User: The target is 2-amino-4-hydroxy-6-hydroxymethyldihydropteridine pyrophosphokinase from Magnetococcus marinus: MVPCDGPVLVAFGASLNPLYHLELGLRRLHALLGIVAISDVYQSRPVNGAVGDPPFLNGAVRLEQAPEPWALRALLRQIEAEQGRERGDNPNAPRTLDLDIALMGSQIMDEPLLRIPDPHWLARPFVALPMAQLAAAWRHPEHPYSLAQLAARFDPLPVGMHKDLEATRRLRQILPPFPNTV

The starting minibinder is: SLEAEREMILAQRRSFVRSKAKVFERLAREGRERGKPNIRAVASHTGAFIFVLKRFARRLEHVRRLMQ

Backbone model:
């Protein structure tokens, strides 16, 4: 229950009815913890291009506040379950909603069930790019670089990945509207 | 309106309490089936419950002050 010393970032992903589940899941997250910003949303397609493989929508949110890491994980798993995510033995079960802790300020967690920051930062543009949009100047706890510097490695965007402007617009409507131009 | 915002916050809290009750019921059932409680999961969910309830209380107090 201690305030975090920096940004709290949660990565999101979905591939089954992704915008529907993301809207409901993020509205729920906003109600429980407060969302102060939502990144651009990215769409990615599998490189092998099999017909019928759904594209993923990925992004991140910055939270207003959060409980300690294990309690936050418990809340995120609860929201996933509310969206029909089943935890079973089938690794190929449909993915209605993934919510993962990407960053909690300077905290480092290295537990089998909880890794913070997200361990895939260096390899995955759909992790690095949304986080840089939400906290560009913040220094990654495990690297001598800002989040913006880490994300610069993915400019231009990899083949098969692009910003989804409509999804971004719709998800940002979860937050209170801002006065236009004034 | 402020009254509409208060009603929305109350509905969100009610929904959260119901959802969390289902989680605690599941944890209790799983603990009986295994012969022991999952202490980390119970502690994590309890901490989350208290944190979010305190946040709802702060949101309701803020709206109350604005309605003065």
């Amino acid at each position: 229950m201690v305030p975090c010393d920096g940004p709290v970032l949660v990565a999101f992903g979905a591939s089954l009815n992704p915008l529907y589940h993301l809207e409901l899941g993020l509205r729920r997250l906003h109600a429980l913890l407060g969302i102060v910003a939502i990144s651009d949303v990215y769409q990615s397609r599998p490189v092998n291009g099999a017909v019928g493989d759904p594209p993923f929508l990925n992004g991140a949110v910055r939270l207003e506040q959060a409980p300690e890491p294990w309690a936050l994980r418990a809340l995120l798993r609860q929201i996933e379950a509310e969206q029909g995510r089943e935890r079973g033995d089938n690794p190929n079960a449909p993915r209605t909603l993934d919510l993962d802790i990407a960053l909690m300020g300077s905290q480092i967690m290295d537990e089998p069930l909880l890794r913070i920051p997200d361990p895939h930062w260096l390899a995955r543009p759909f992790v690095a790019l949304p986080m840089a949009q939400l906290a560009a100047a913040w220094r990654h706890p495990e690297h001598p670089y800002s989040l913006a510097q880490l994300a610069a490695r993915f400019d231009p965007l990899p083949v098969g990945m692009h910003k989804d402007l409509e999804a971004t617009r719709r998800l940002r409507q979860i937050l209170p509207p801002f006065p236009n131009t004034v | 309106s402020l009254e509409a915002e208060r009603e929305m916050i109350l509905a969100q809290r009610r929904s959260f309490v119901r959802s969390k009750a289902k989680v605690f019921e599941r944890l209790a059932r799983e603990g009986r089936e295994r012969g022991k409680p999952n202490i980390r999961a119970v502690a994590s969910h309890t901490g989350a419950f208290i944190f979010v309830l305190k946040r709802f209380a702060r949101r309701l107090e803020h709206v109350r002050r604005l309605m003065q």

All structures and binding changes here are computed predictions, unconfirmed by measurement.

Binder Phe16 touches target Leu32 and Leu75, and Phe51 touches target Met1, Leu33 and Gln65 through Pro67. Binder Arg55 meets target Leu32 and Leu33, hydrogen-bonds to the Ala31 and Leu33 backbone, and salt-bridges Glu64. Rate p.Phe16Ile, p.Phe51His and p.Arg55Ile together: helps, hurts, or neutral?

Expert: Hurts badly, by prediction. No reliable binding pose emerges. Lost packing and charge pairing may both contribute, but no mutation can be singled out.

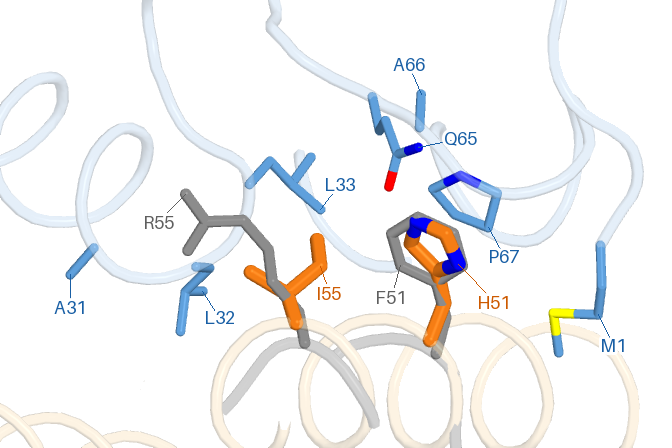
Mutations p.Phe51His and p.Arg55Ile overlaid on the starting pose near target Leu33 and Gln65, with old side chains gray, new ones orange and target residues blue. In every panel, a dashed line is a polar contact in that particular model; the text goes by what most predictions agree on, which may be fewer bonds.

User: Binder His45 rests against target Ala74. What happens to affinity with p.His45Val?

Expert: Predicted affinity rises, making this candidate the current lead. Valine only grazes Ala74, and binder Ser19 loses its hydrogen bond to target Glu82, so the contacts don't explain the gain.

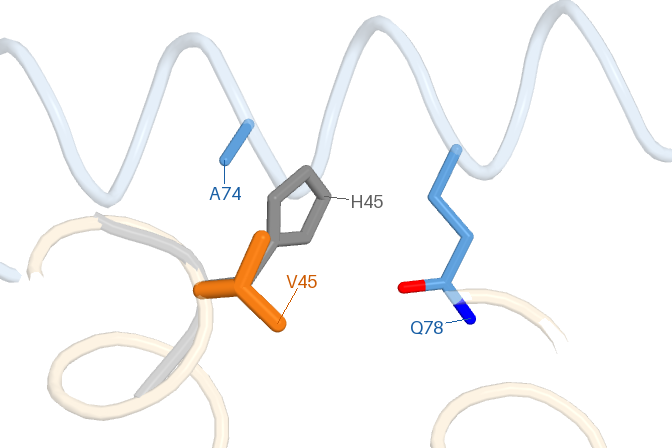
Mutation p.His45Val beside target Ala74 and Gln78.

User: Binder Val23 touches target Gln78, while binder Phe51 and Arg55 share target Leu33. What happens to binding with p.Val23Leu, p.Phe51Tyr and p.Arg55Tyr?

Expert: Binding is predicted to deteriorate sharply, with no dependable pose. Tyrosine cannot reproduce arginine's salt bridge, though any of the three mutations could be responsible.

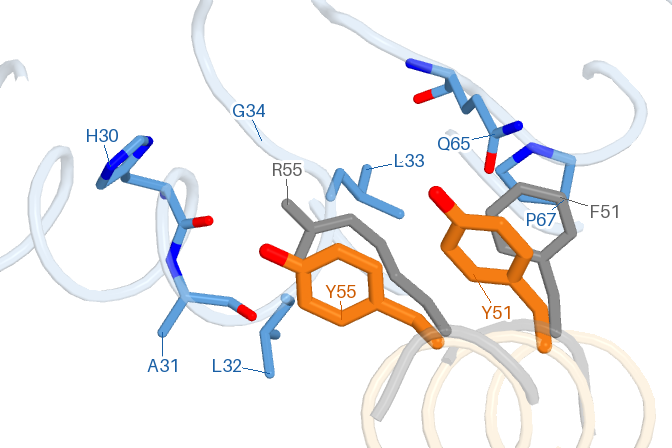
Mutations p.Arg55Tyr and p.Phe51Tyr overlaid on the earlier pose near target Leu32, Leu33 and Gln65.

User: Binder Leu53, in helix 2, has no steady target contact. Would you expect p.Leu53Met to loosen the hold?

Expert: Yes, the modelled hold loosens greatly, and placement becomes uncertain. Contacts offer no explanation; perhaps leucine supports the binder's own fold.

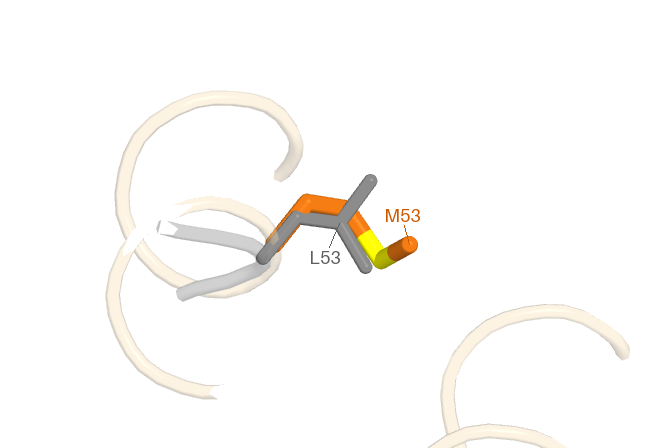
Mutation p.Leu53Met, with no target residue close enough to draw.

User: Binder Ala48 nestles against target Ala71 and Leu75. Before I order p.Ala48Arg, does it hurt binding?

Expert: Yes, predicted binding suffers severely. No convincing complex forms, probably because a long, charged side chain cannot fit against this nonpolar helical patch.

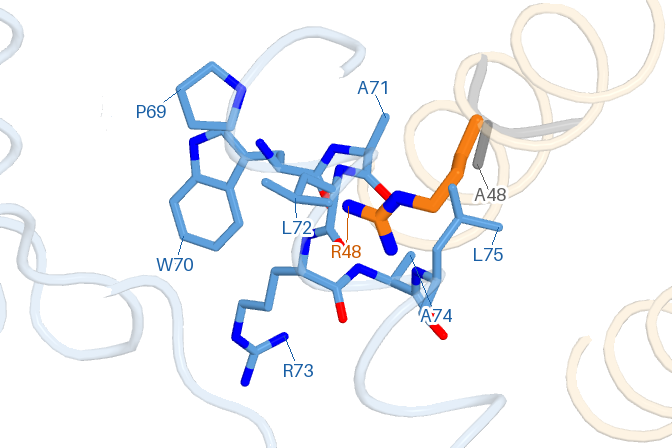
Mutation p.Ala48Arg overlaid on the earlier pose near target Ala71 and Leu75.

User: Binder Arg58 hydrogen-bonds to Gln65 in a target loop. Does p.Arg58Phe make a weaker binder?

Expert: Yes, much weaker in the prediction. The binder shifts, and phenylalanine finds no lasting partner. Its ring cannot replace the hydrogen bond, which may help position helix 2.

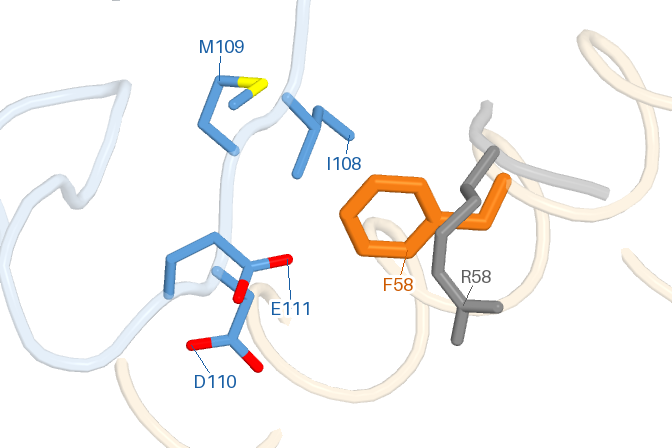
Mutation p.Arg58Phe near target Ile108 through Glu111, with the old binder overlaid on the new pose.

User: Binder Arg59 hydrogen-bonds to the backbone of target Ala31. Rate p.Arg59Tyr: helps, hurts, or neutral?

Expert: It is predicted to hurt greatly. Tyrosine lies against target Phe178 instead, and binder Gln12 gains a hydrogen bond to target Arg28. Apparently these cannot compensate for the lost backbone bond.

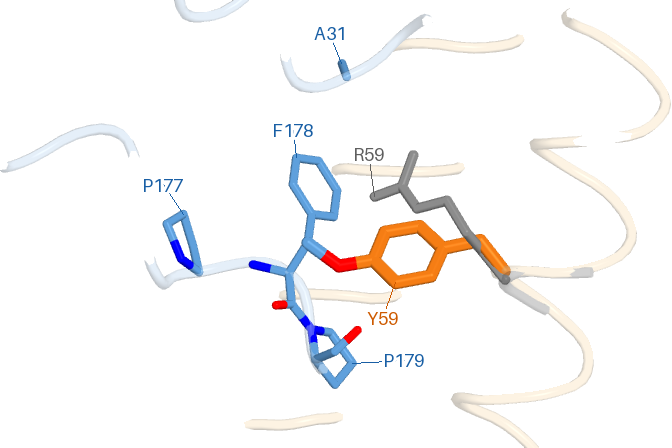
Mutation p.Arg59Tyr near target Ala31 and Phe178.

User: Binder Phe51 sits among target Met1, Leu33 and Gln65 through Pro67. What happens to affinity when p.Phe51Ala is introduced?

Expert: Computed affinity falls steeply, leaving no trustworthy pose. A methyl group presumably cannot fill the space the ring occupies.

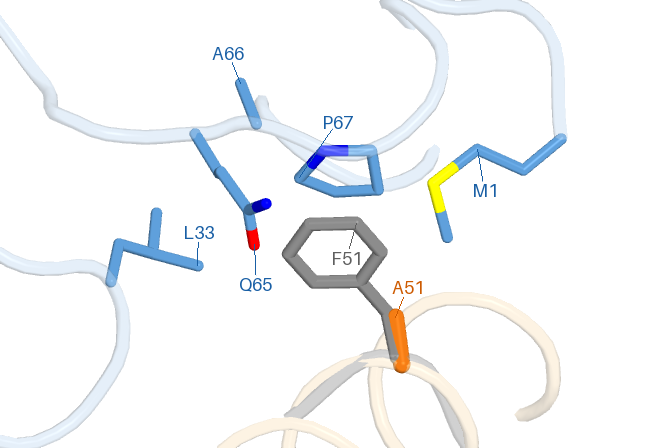
Mutation p.Phe51Ala overlaid on the earlier pose among target Met1, Leu33 and Pro67.

User: Binder Phe16, in helix 1, spans target Leu32 and Leu75. What happens to binding with p.Phe16Leu?

Expert: Expected binding deteriorates greatly. Leucine only brushes target Arg28, Leu32 and Gln78 and misses Leu75, suggesting that hydrophobicity is insufficient without the ring's reach.

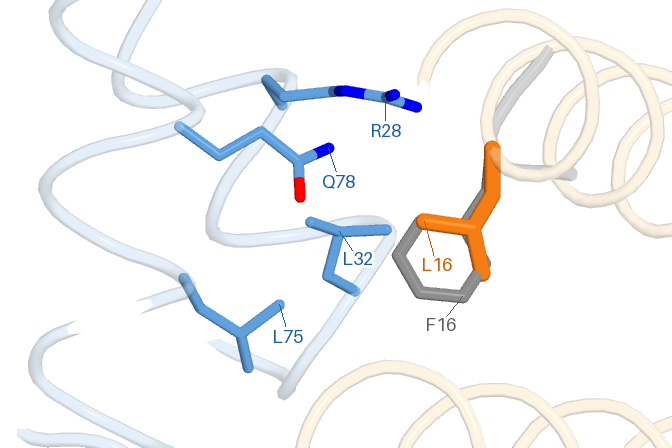
Mutation p.Phe16Leu near target Arg28, Leu32, Leu75 and Gln78.

User: Binder Phe51 and Arg58 both contact target Gln65, and binder Arg59 bonds to target Ala31. Would p.Phe51Ala, p.Arg58His and p.Arg59His loosen the hold?

Expert: Yes, the predicted hold loosens drastically, with no settled pose. Removing the ring is already very damaging alone, so the histidines' effect is unclear.

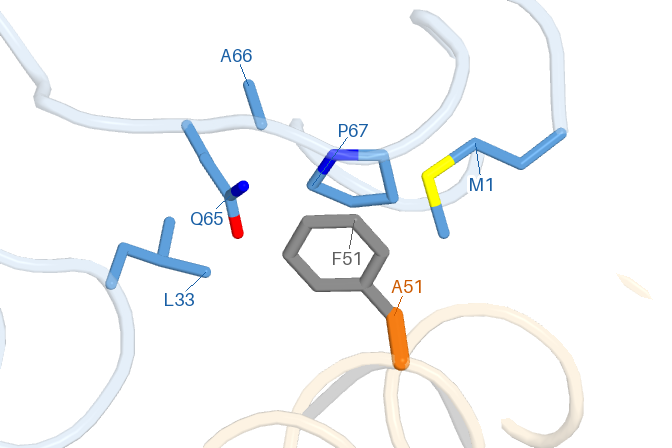
Mutation p.Phe51Ala overlaid on the earlier pose near target Leu33 and Gln65.

User: Binder Val23 touches target Gln78, binder Val45 grazes target Ala74, and Asn38 in the binder's loop has no steady target partner. Before I order p.Val23Ile, p.Asn38Asp and p.Val45Tyr together, do they hurt binding?

Expert: No, they are predicted to help, and this candidate becomes the current lead. Isoleucine keeps the Gln78 contact, aspartate stays unengaged, and tyrosine packs more fully against Ala74. That packing may contribute, but no mutation is isolated.

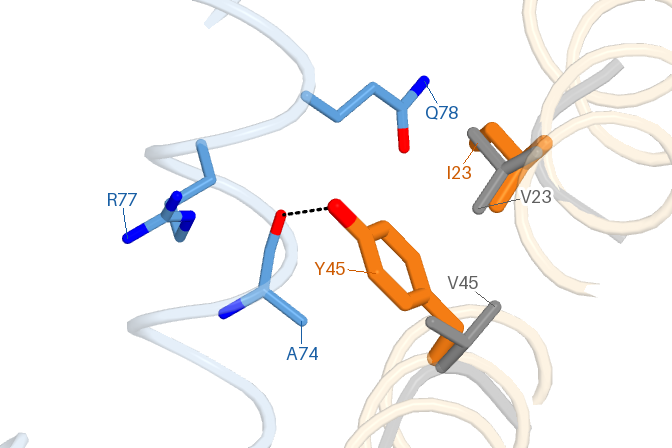
Mutations p.Val45Tyr and p.Val23Ile beside target Ala74, Arg77 and Gln78.

User: Binder Ser44 lies against target Trp70. Does p.Ser44His make a weaker binder?

Expert: Yes, far weaker as modelled. The binder cannot be placed reliably, perhaps because histidine is too bulky this close to the target helix.

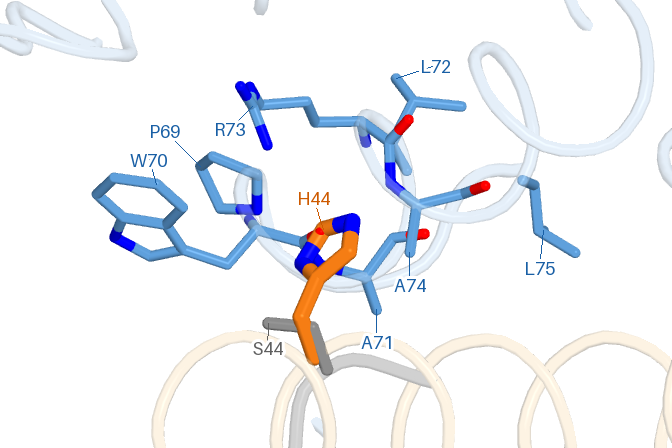
Mutation p.Ser44His overlaid on the earlier pose near target Trp70 and Ala71.

User: Binder Ala48 still touches target Ala71 and Leu75. Rate p.Ala48Trp: helps, hurts, or neutral?

Expert: Hurts severely in the prediction, with no credible pose. Since both charged arginine and aromatic tryptophan fare badly here, size is the likely problem.

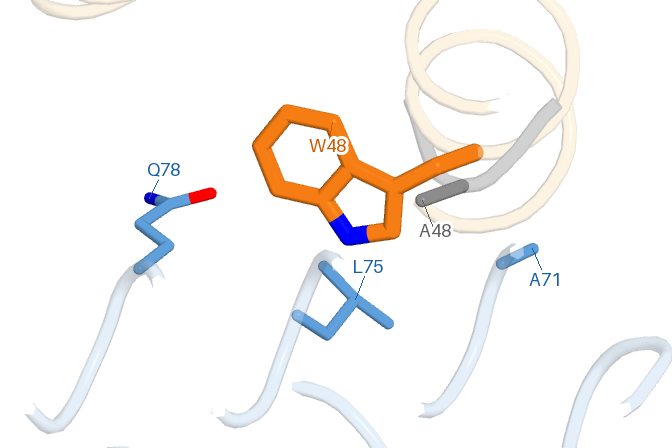
Mutation p.Ala48Trp overlaid on the earlier pose near target Ala71, Leu75 and Gln78.

User: Binder Arg59 retains its bond to target Ala31. What happens to affinity when p.Arg59Tyr is introduced into the current lead?

Expert: Predicted affinity falls. Tyrosine now hydrogen-bonds to target Glu64, and binder Gln12 again bonds to target Arg28. Tyrosine loses in both backgrounds despite different partners, suggesting that arginine suits the target backbone here better.

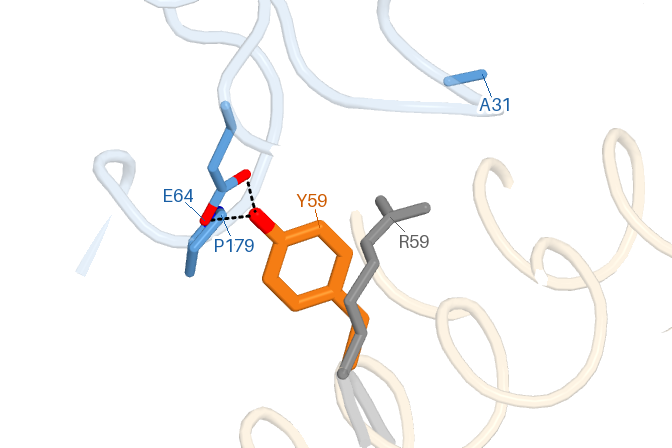
Mutation p.Arg59Tyr near target Ala31, Glu64 and Pro179.

User: Binder Lys20 hydrogen-bonds to target Gln78 in the starting design but has no steady contact in the current lead. What happens to binding with p.Lys20Ser?

Expert: Binding is predicted to improve, so this candidate becomes the current lead. Serine just brushes Gln78. Binder Tyr45 leaves target Ala74 to pack against and hydrogen-bond with Gln78, and binder Ser19 regains its bond to target Glu82, although binder Arg55 loses a bond to target Leu32's backbone. The shorter side chain may give its neighbors room around Gln78.

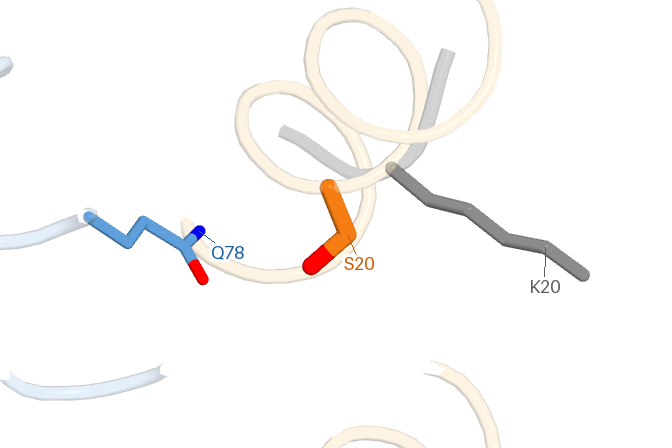
Mutation p.Lys20Ser beside target Gln78.

User: Which candidate is best overall?

Expert: The current lead, predicted to bind far better than the start. Relative to that sequence it carries p.Lys20Ser, p.Val23Ile, p.Asn38Asp and p.His45Tyr: SLEAEREMILAQRRSFVRSSAKIFERLAREGRERGKPDIRAVASYTGAFIFVLKRFARRLEHVRRLMQ

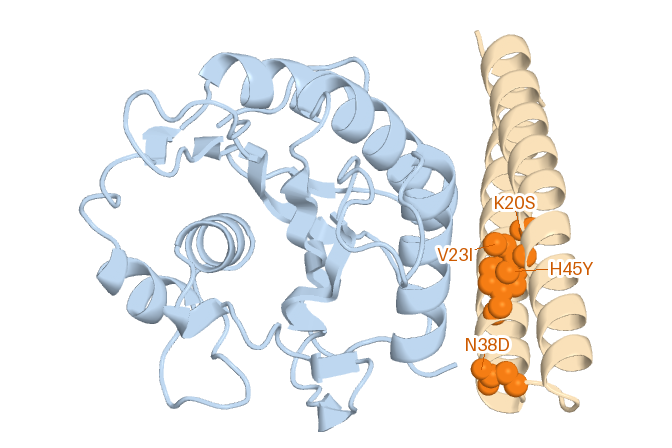
The final complex, with the target pale blue, the binder pale orange and side chains differing from the start as orange spheres.

User: What does this target want from a binder?

Expert: The predictions favor phenylalanine at binder positions 16 and 51, one spanning target Leu32 and Leu75, the other between target Leu33 and the Gln65 loop. They favor arginine at 58 and 59, bonding to target Gln65 and Ala31. Binder Arg55, paired with target Glu64, looks important too, though it never changes alone.

Along the target helix from Trp70 to Glu82, they favor small residues at binder positions 20, 44 and 48. Binder Ile23 and Tyr45 flank target Gln78, but their individual contributions are unresolved.

They disfavor bulk at 44 or 48, smaller replacements for either phenylalanine, aromatic rings in place of those arginines, and methionine at 53, even though the leucine there has no steady target contact.